# Mutating a minibinder against ribosomal silencing factor RsfS

Our starting design is a helical minibinder of 79 residues that rests mainly its second and third helices against ribosomal silencing factor RsfS.

Target sequence: MRDFDVSSPERRPVLSADTSGRIDTDALLQLAVAAAFEVKPTSLVHLDLRGLCSFTDHFLIVSAPSARQVRAIAERIEEQLREVHIRLSHREGDLEARWILLDYSDVIIHIFDEEMRQYYDLEGLWADAPKRELVQGGSSVSLS

Starting design: PPKVTKEEIEKMSIKELKDLMKEFYLIPMIIVYPMVKEGKTPEEVYNFARKEFGDIYDEEDAKAATYLAFTLAEKKRAQ

Here is the predicted structure of the unmutated complex.
């Protein structure tokens, strides 16, 4: 879908019907969280954006202690979701890997180092969203 | 013509303003928003957006994105 005028930036790609039609968003979140925890993140936070914005349903915000870990977490998430045929719509990040964004349409995953997470403060920008800090421990990763 | 007018932005709720961020590309908007909290002027934010995101933003888009960032910050501060 395009913006209002011909000079506008392209909007982010929307996931294909195959990807969206086959995905239980809760299952996607659970797999992504499990994948992230395999690579020792500093913390994981889920923001429920349903009813609060029109372009996605969930943010998953992951912090890591270094650029190496940010990159490793992103790669592990991508690998795990690819294995179950969940297709990445869009990936962005800087060369220094201080912030990587993985756009899965209904879920947008942000992986930051600690400093960049505090600087961009997505949790403050969406402070009206229900927020859950996620911990590794089996059933504690439920997101519904 | 711009994607939205200044008057339209001024009337938007915080939720509508955050939805509008998508129309200006989410990553650029997340990048410029904290510049407002740092005390950058609208001119400084506009110039940054034109310089760093000129392949995405024409002059009118950069003005609107700048105004969006400042309006959102102002409304959130008042919340």
């Amino acid at each position: 879908m395009r913006d209002f005028d011909v000079s506008s930036p392209e909007r982010r790609p929307v996931l294909s019907a195959d990807t969206s039609g086959r995905i239980d968003t809760d299952a996607l979140l659970q797999l992504a969280v499990a994948a992230a925890f395999e690579v020792k993140p500093t913390s994981l936070v889920h923001l429920d954006l349903r009813g609060l914005c029109s372009f996605t349903d969930h943010f998953l915000i992951v912090s890591a202690p270094s650029a190496r870990q940010v990159r490793a977490i992103a790669e592990r998430i991508e690998e795990q979701l690819r294995e179950v045929h969940i297709r990445l719509s869009h990936r962005e990040g800087d060369l220094e890997a201080r912030w990587i964004l993985l756009d899965y349409s209904d879920v947008i995953i942000h992986i930051f180092d600690e400093e960049m997470r505090q600087y961009y403060d997505l949790e403050g920008l969406w402070a009206d969203a229900p927020k859950r800090e996620l911990v590794q421990g089996g059933s504690s990763v439920s997101l519904s | 013509p711009p994607k939205v007018t200044k008057e339209e932005i001024e009337k938007m709720s915080i939720k509508e303003l955050k939805d509008l961020m998508k129309e200006f590309y989410l990553i650029p908007m997340i990048i410029v928003y904290p510049m407002v909290k740092e005390g950058k002027t609208p001119e400084e934010v506009y110039n940054f957006a034109r310089k760093e995101f000129g392949d995405i933003y024409d002059e009118e888009d950069a003005k609107a994105a700048t105004y969006l960032a400042f309006t959102l910050a102002e409304k959130k501060r008042a919340q």

On the binder's helix 2, K15, D19 and K22 follow a target loop running from L52 to F55. On helix 3, L26, I27, I30, I31 and P34 cover a largely hydrophobic surface that includes the target's F55, W99, L101, Y119, Y120 and L122. The binder's K18, M21, Y33, L72 and K76 gather around target L125.

All the structures and outcomes here are computed predictions, and none has been checked by experiment. Each variant is made from the running best, initially the starting design, and compared with it. Mutations always refer to the binder.

## L72F

L72, on helix 5, touches target L125. In your view, is phenylalanine here a gain or a loss for binding?

Prediction: Seemingly a large loss.

The variant cannot be placed on the target with confidence, so we have no new contacts to read. Perhaps the ring is too bulky for the space that leucine fills.

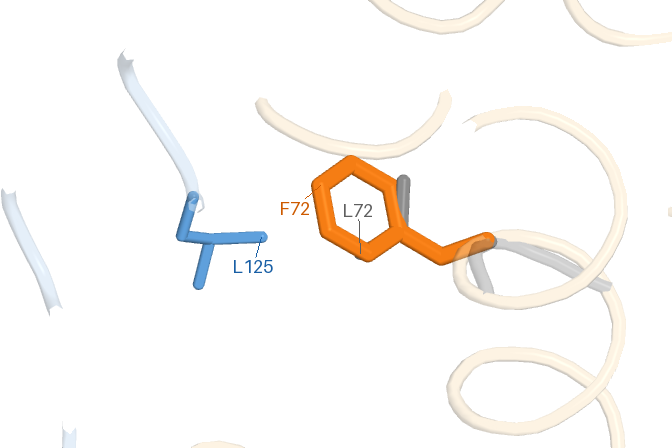
L72F near target L125, with the variant laid onto the earlier design's pose; in close-ups, the old side chain is gray, the new one orange and target residues blue. Throughout, dashed lines are the polar contacts of just the one model drawn; the description keeps to bonds found in a majority of the models.

## I30R

I30, on helix 3, nestles among target W99, Y120 and L122. Tell me plainly: does arginine help or harm binding?

Prediction: It harms modelled binding severely.

Arginine keeps those neighbors and hydrogen bonds to the backbone of target R117 and Y120. Elsewhere, binder K15 reaches target C53, but binder K18 and P34 lose their packing against target L125 and Y119, respectively. The new bonds probably cannot repay the cost of putting a charge in hydrophobic surroundings.

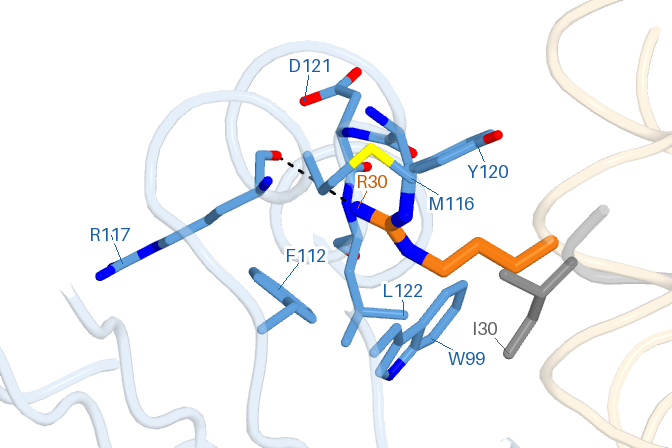
I30R with target residues including W99, R117, Y120 and L122.

## L26F

L26, on helix 3, leans against target F55. Does phenylalanine improve recognition of the target?

Prediction: No, recognition is essentially unaffected, and leucine stays.

The ring meets target F55, F59, H110 and L122, and the binder settles into a different position. The site seems to have room for a larger hydrophobic group, but touching more residues need not mean a better fit.

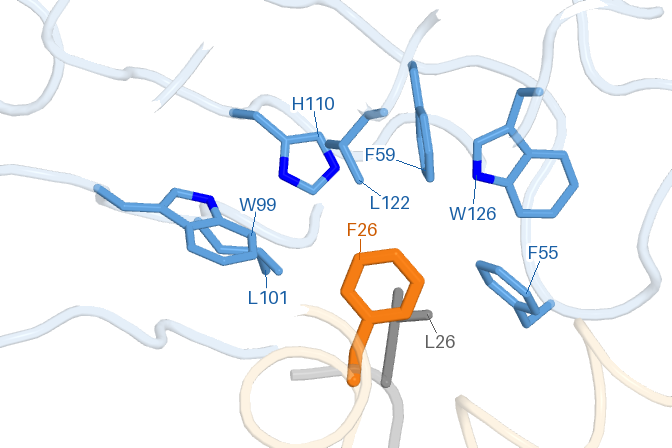
L26F with target residues including F55, F59, H110 and L122.

## L26E and D61Y

Now L26, beside target F55, becomes glutamate, while D61, a helix 5 residue with no lasting target contact, becomes tyrosine. Can you tell me whether the pair improves or worsens binding?

Prediction: It worsens computed binding greatly.

No reliable arrangement of the complex emerges. A carboxylate against an aromatic surface is a plausible cause, although this variant cannot separate the two mutations.

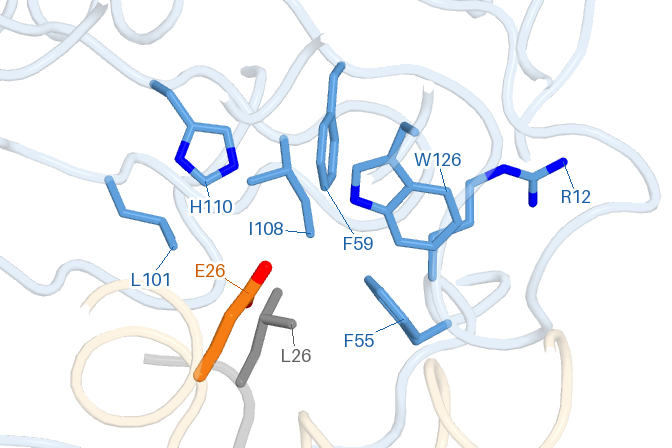
L26E with target residues including F55, F59, L101 and I108.

## L26G

Glycine removes the side chain with which L26 meets target F55. Does that cost us anything in binding?

Prediction: Yes, a great deal of binding is expected to be lost.

The binder's placement is again uncertain. Glycine offers no hydrophobic bulk and tends to destabilize helices, and either effect could matter here.

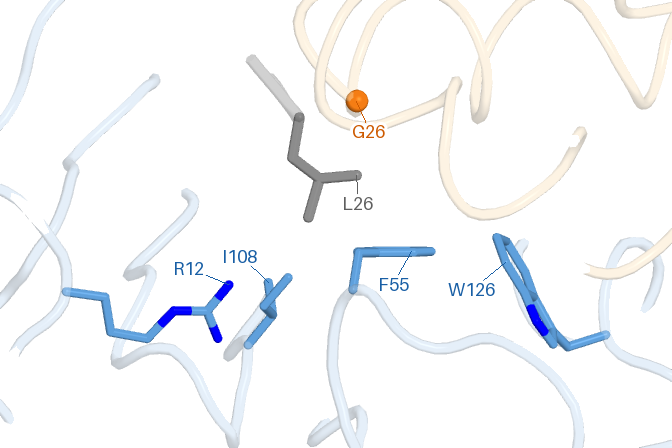
L26G with target R12, F55, I108 and W126.

## I56T

I56 lies in a binder loop and has no consistent partner on the target. Would you call threonine here a gain or a loss?

Prediction: Seemingly a loss.

Threonine finds no partner either, so the contacts do not explain the result. Isoleucine may help support the binder's own fold.

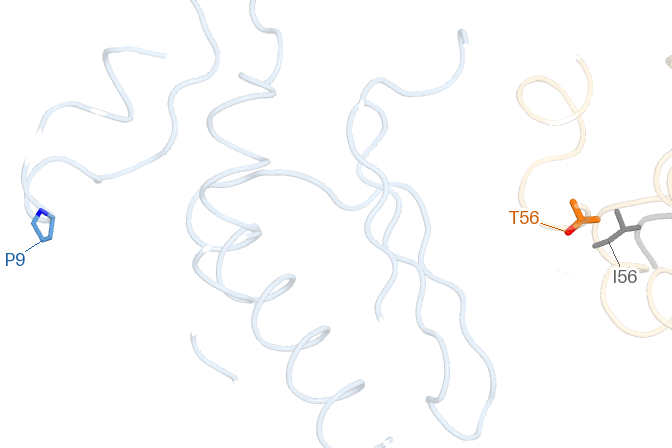
I56T with target P9.

## K3L and D61S

K3, in a loop near the binder's N terminus, becomes leucine, and D61 on helix 5 becomes serine. Neither original residue engages the target steadily. Do these mutations help or harm binding?

Prediction: Neither, really, and the pair is not kept.

Both new side chains remain outside the interface, which may be why they matter so little. Binder K15 picks up a contact with target C53, without evident benefit.

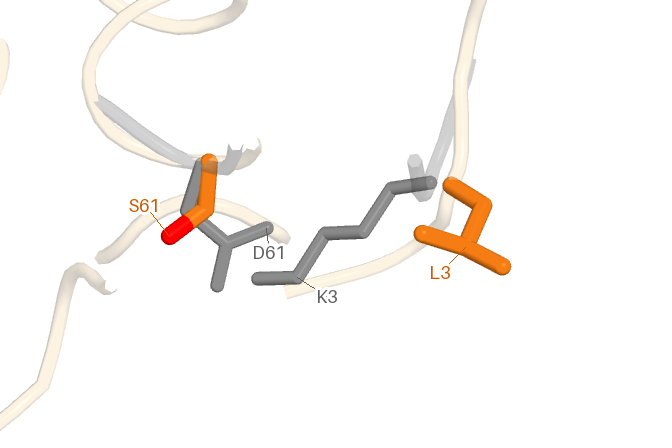
K3L and D61S, with the old binder laid onto the new pose and no target residue near enough to draw.

## D61I

D61, off the interface on helix 5, now changes alone to isoleucine. Does this give better recognition of the target?

Prediction: No, modelled recognition is about the same.

Isoleucine forms no persistent target contact, though binder K15 again meets target C53. Position 61 appears not to need its charge, but the mutation is not carried forward.

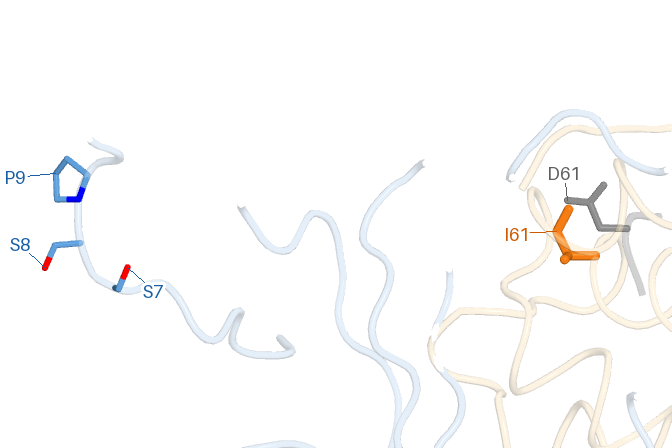
D61I with target S7, S8 and P9.

## Y57T

Y57 is another binder loop residue without a regular target contact. Does replacing it with threonine improve or worsen binding?

Prediction: It worsens expected binding, so the starting design remains the running best.

Threonine also stays off the target, yet the binder sits differently. Direct contacts offer no explanation; the tyrosine ring may brace the binder's own structure.

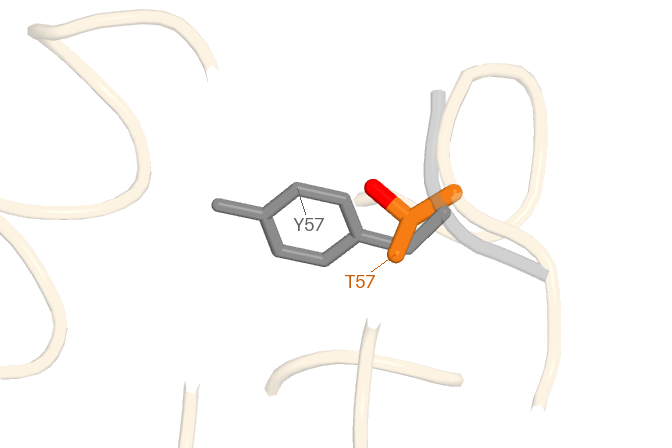
Y57T, with the old binder laid onto the new pose and no target residue near enough to draw.

## I27Q

I27, on helix 3, lies against E92, W99 and L101 in the target's strands. Does exchanging it for polar glutamine cost us anything?

Prediction: No, it brings a large gain in computed binding, and this variant becomes the running best.

Glutamine keeps those contacts and hydrogen bonds to the backbone of target G93 and W99, while its own backbone bonds to target E92. Binder K15 gains target C53, and binder M21 leaves target L125. The likely advantage is that glutamine's methylene groups preserve packing while its amide satisfies backbone groups that isoleucine cannot.

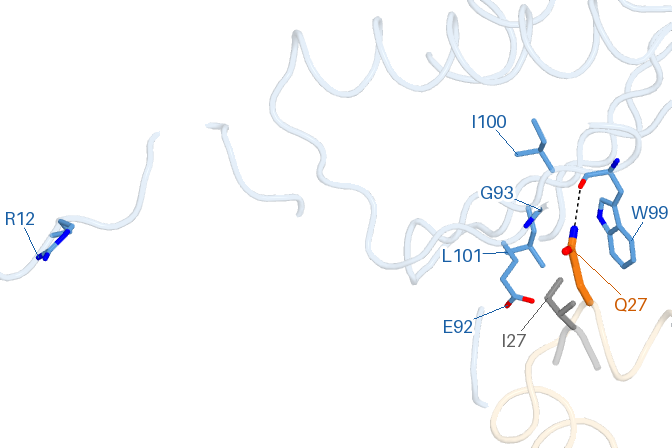
I27Q with target residues including E92, G93, W99 and L101.

## K22L and L26K

In the running best, K22 on helix 2 touches target F55 and forms a salt bridge with target D103, while L26 touches target F55 and L101. Is swapping the lysine and leucine a gain or a loss, do you think?

Prediction: Seemingly a heavy loss, and the swap is dropped.

L22 meets target F55, F59 and W126. K26 lies along target F55, L101 and I108 and takes over the salt bridge. Binder M21 and E23 gain contacts, while binder K76 loses its hydrogen bond to target L125. Burying a charge at position 26 may cost more than the salt bridge returns, but either mutation could contribute.

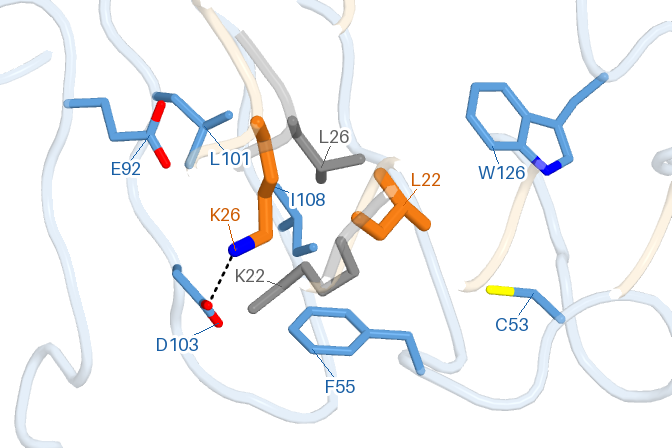
K22L and L26K with target residues including F55, L101, D103 and W126.

## L26V

Valine keeps position 26 hydrophobic but shortens the side chain facing target F55 and L101. Plainly, does it help or harm?

Prediction: It harms modelled binding greatly, so leucine remains.

Valine touches the same residues, although binder K15 loses a hydrogen bond to target S54. So small a contact change hardly explains the size of the drop. Valine is branched close to the backbone and may both fill the site less well and suit the helix less than leucine or phenylalanine.

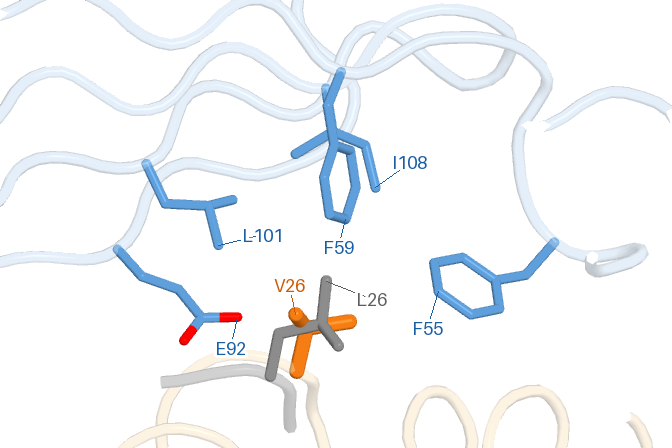
L26V with target residues including F55, F59 and L101.

## K22Y and I30M

K22, the partner of target F55 and D103, becomes tyrosine. I30, among target W99, Y120 and L122, becomes methionine. Does the pair improve recognition?

Prediction: Yes, recognition improves, and both mutations join I27Q in the running best.

Y22 rests against target F55 and I108 and replaces the salt bridge to D103 with a hydrogen bond. M30 contacts target W99, L122 and L125. Binder M21 and L72 regain target L125, while binder I31, P34 and K76 give up some contact. Aromatic packing and a flexible, uncharged side chain both plausibly suit this surface, but we cannot credit either mutation alone.

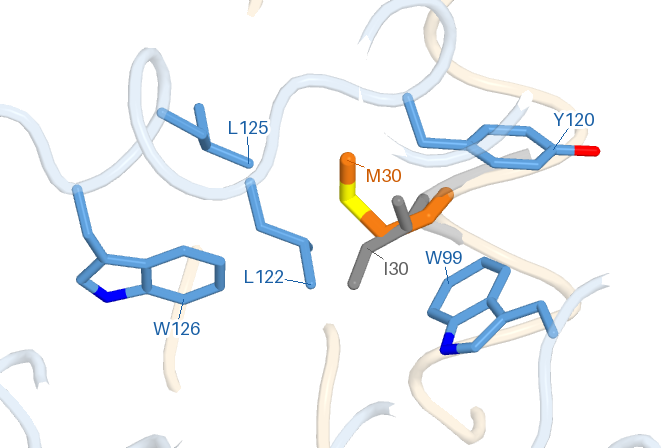
I30M with target W99, Y120, L122, L125 and W126.

## P34Q

P34, within helix 3, now touches only Y119 on the target. Can you say whether glutamine improves or worsens binding?

Prediction: It improves expected binding, and P34Q enters the running best.

Glutamine spans target Y119 and Y120. Its longer reach may be responsible, and replacing proline also restores a backbone NH that could steady the helix.

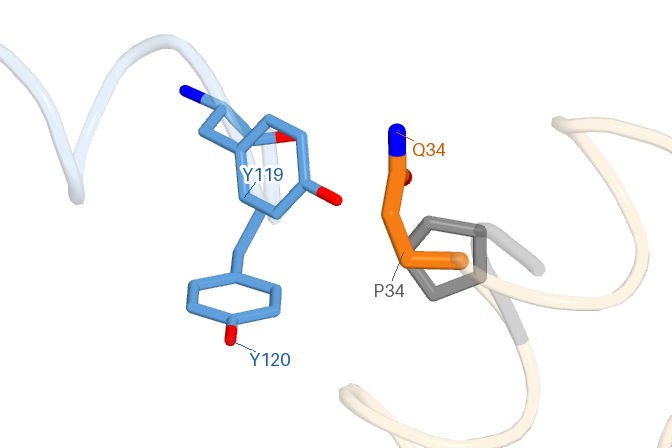
P34Q with target Y119 and Y120.

## Y25R

Y25, in the loop just before helix 3, rests against target H90. Does arginine here cost us any binding?

Prediction: No cost; computed binding holds, and the running best keeps tyrosine.

Arginine touches target H90 and E92, but no salt bridge appears. Either large side chain seems able to serve here.

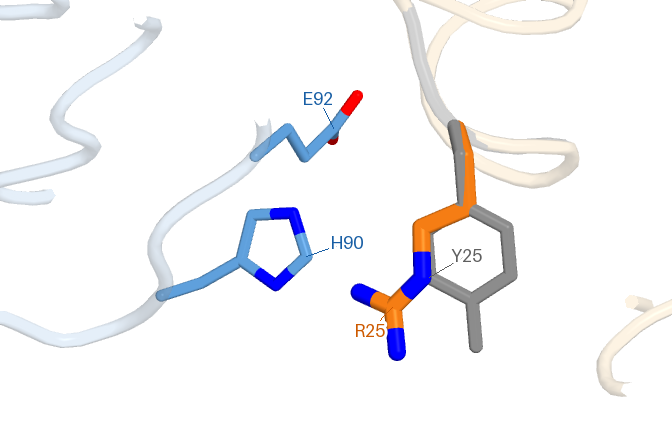
Y25R with target H90 and E92.

## I31V

I31, on helix 3, contacts target Y120. Would you judge trimming it to valine a gain or a loss?

Prediction: Seemingly a wash, and isoleucine stays.

Valine still reaches target Y120, although binder D19 loses touch with target C53. The extra carbon of isoleucine apparently contributes little.

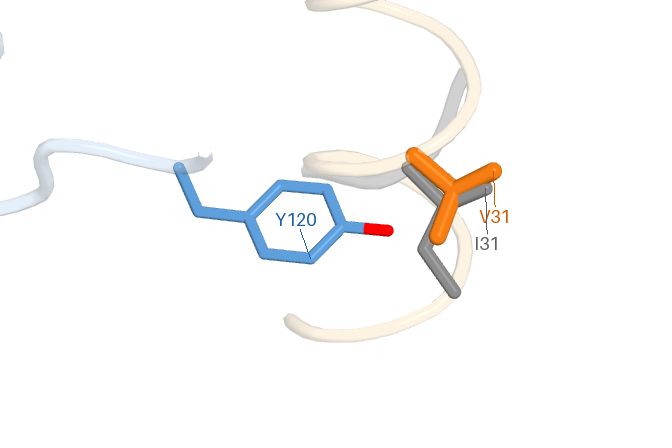
I31V with target Y120.

## What RsfS wants from a binder

The overall best design carries K22Y, I27Q, I30M and P34Q. It is predicted to bind far better than the starting design, and its interface is modelled with confidence.

Final design: PPKVTKEEIEKMSIKELKDLMYEFYLQPMMIVYQMVKEGKTPEEVYNFARKEFGDIYDEEDAKAATYLAFTLAEKKRAQ

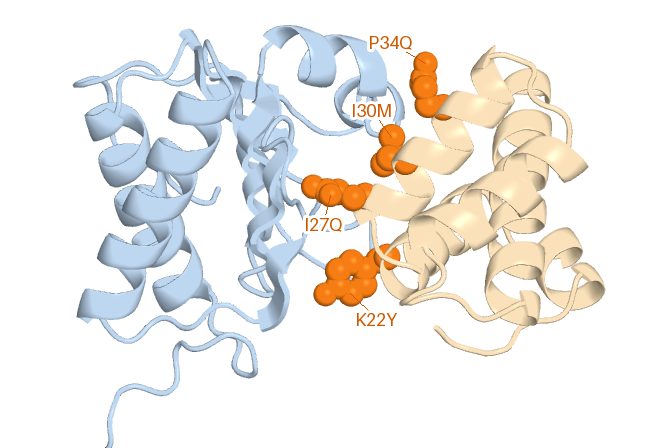
The whole final complex, with the target pale blue, the binder pale orange and the side chains that differ from the start as orange spheres.

The predictions favor a hydrophobic center with well-placed, uncharged hydrogen bonding groups. Binder position 26 needs a sizeable nonpolar side chain, leucine or phenylalanine, against target F55. Glutamine at 27 gives the clearest single gain, pairing with the backbone of target G93 and W99. Tyrosine at 22 and methionine at 30 are favored as a pair, and glutamine is preferred to proline at 34, beside target Y119 and Y120.

Around this center, binder K15 and D19 hold the target loop at S54, binder K18, M21 and Y33 meet target L125, and binder E38 bonds to target Y119; none of these is varied here. Binder position 25 tolerates arginine, 31 valine and 61 isoleucine.

The predictions argue against glycine or valine at binder position 26, arginine at 30 and phenylalanine at 72. A charge at 26 also looks unfavorable, though it appears only in paired mutations. They also favor keeping binder I56 and Y57 over threonine, even though neither has a lasting contact with the target.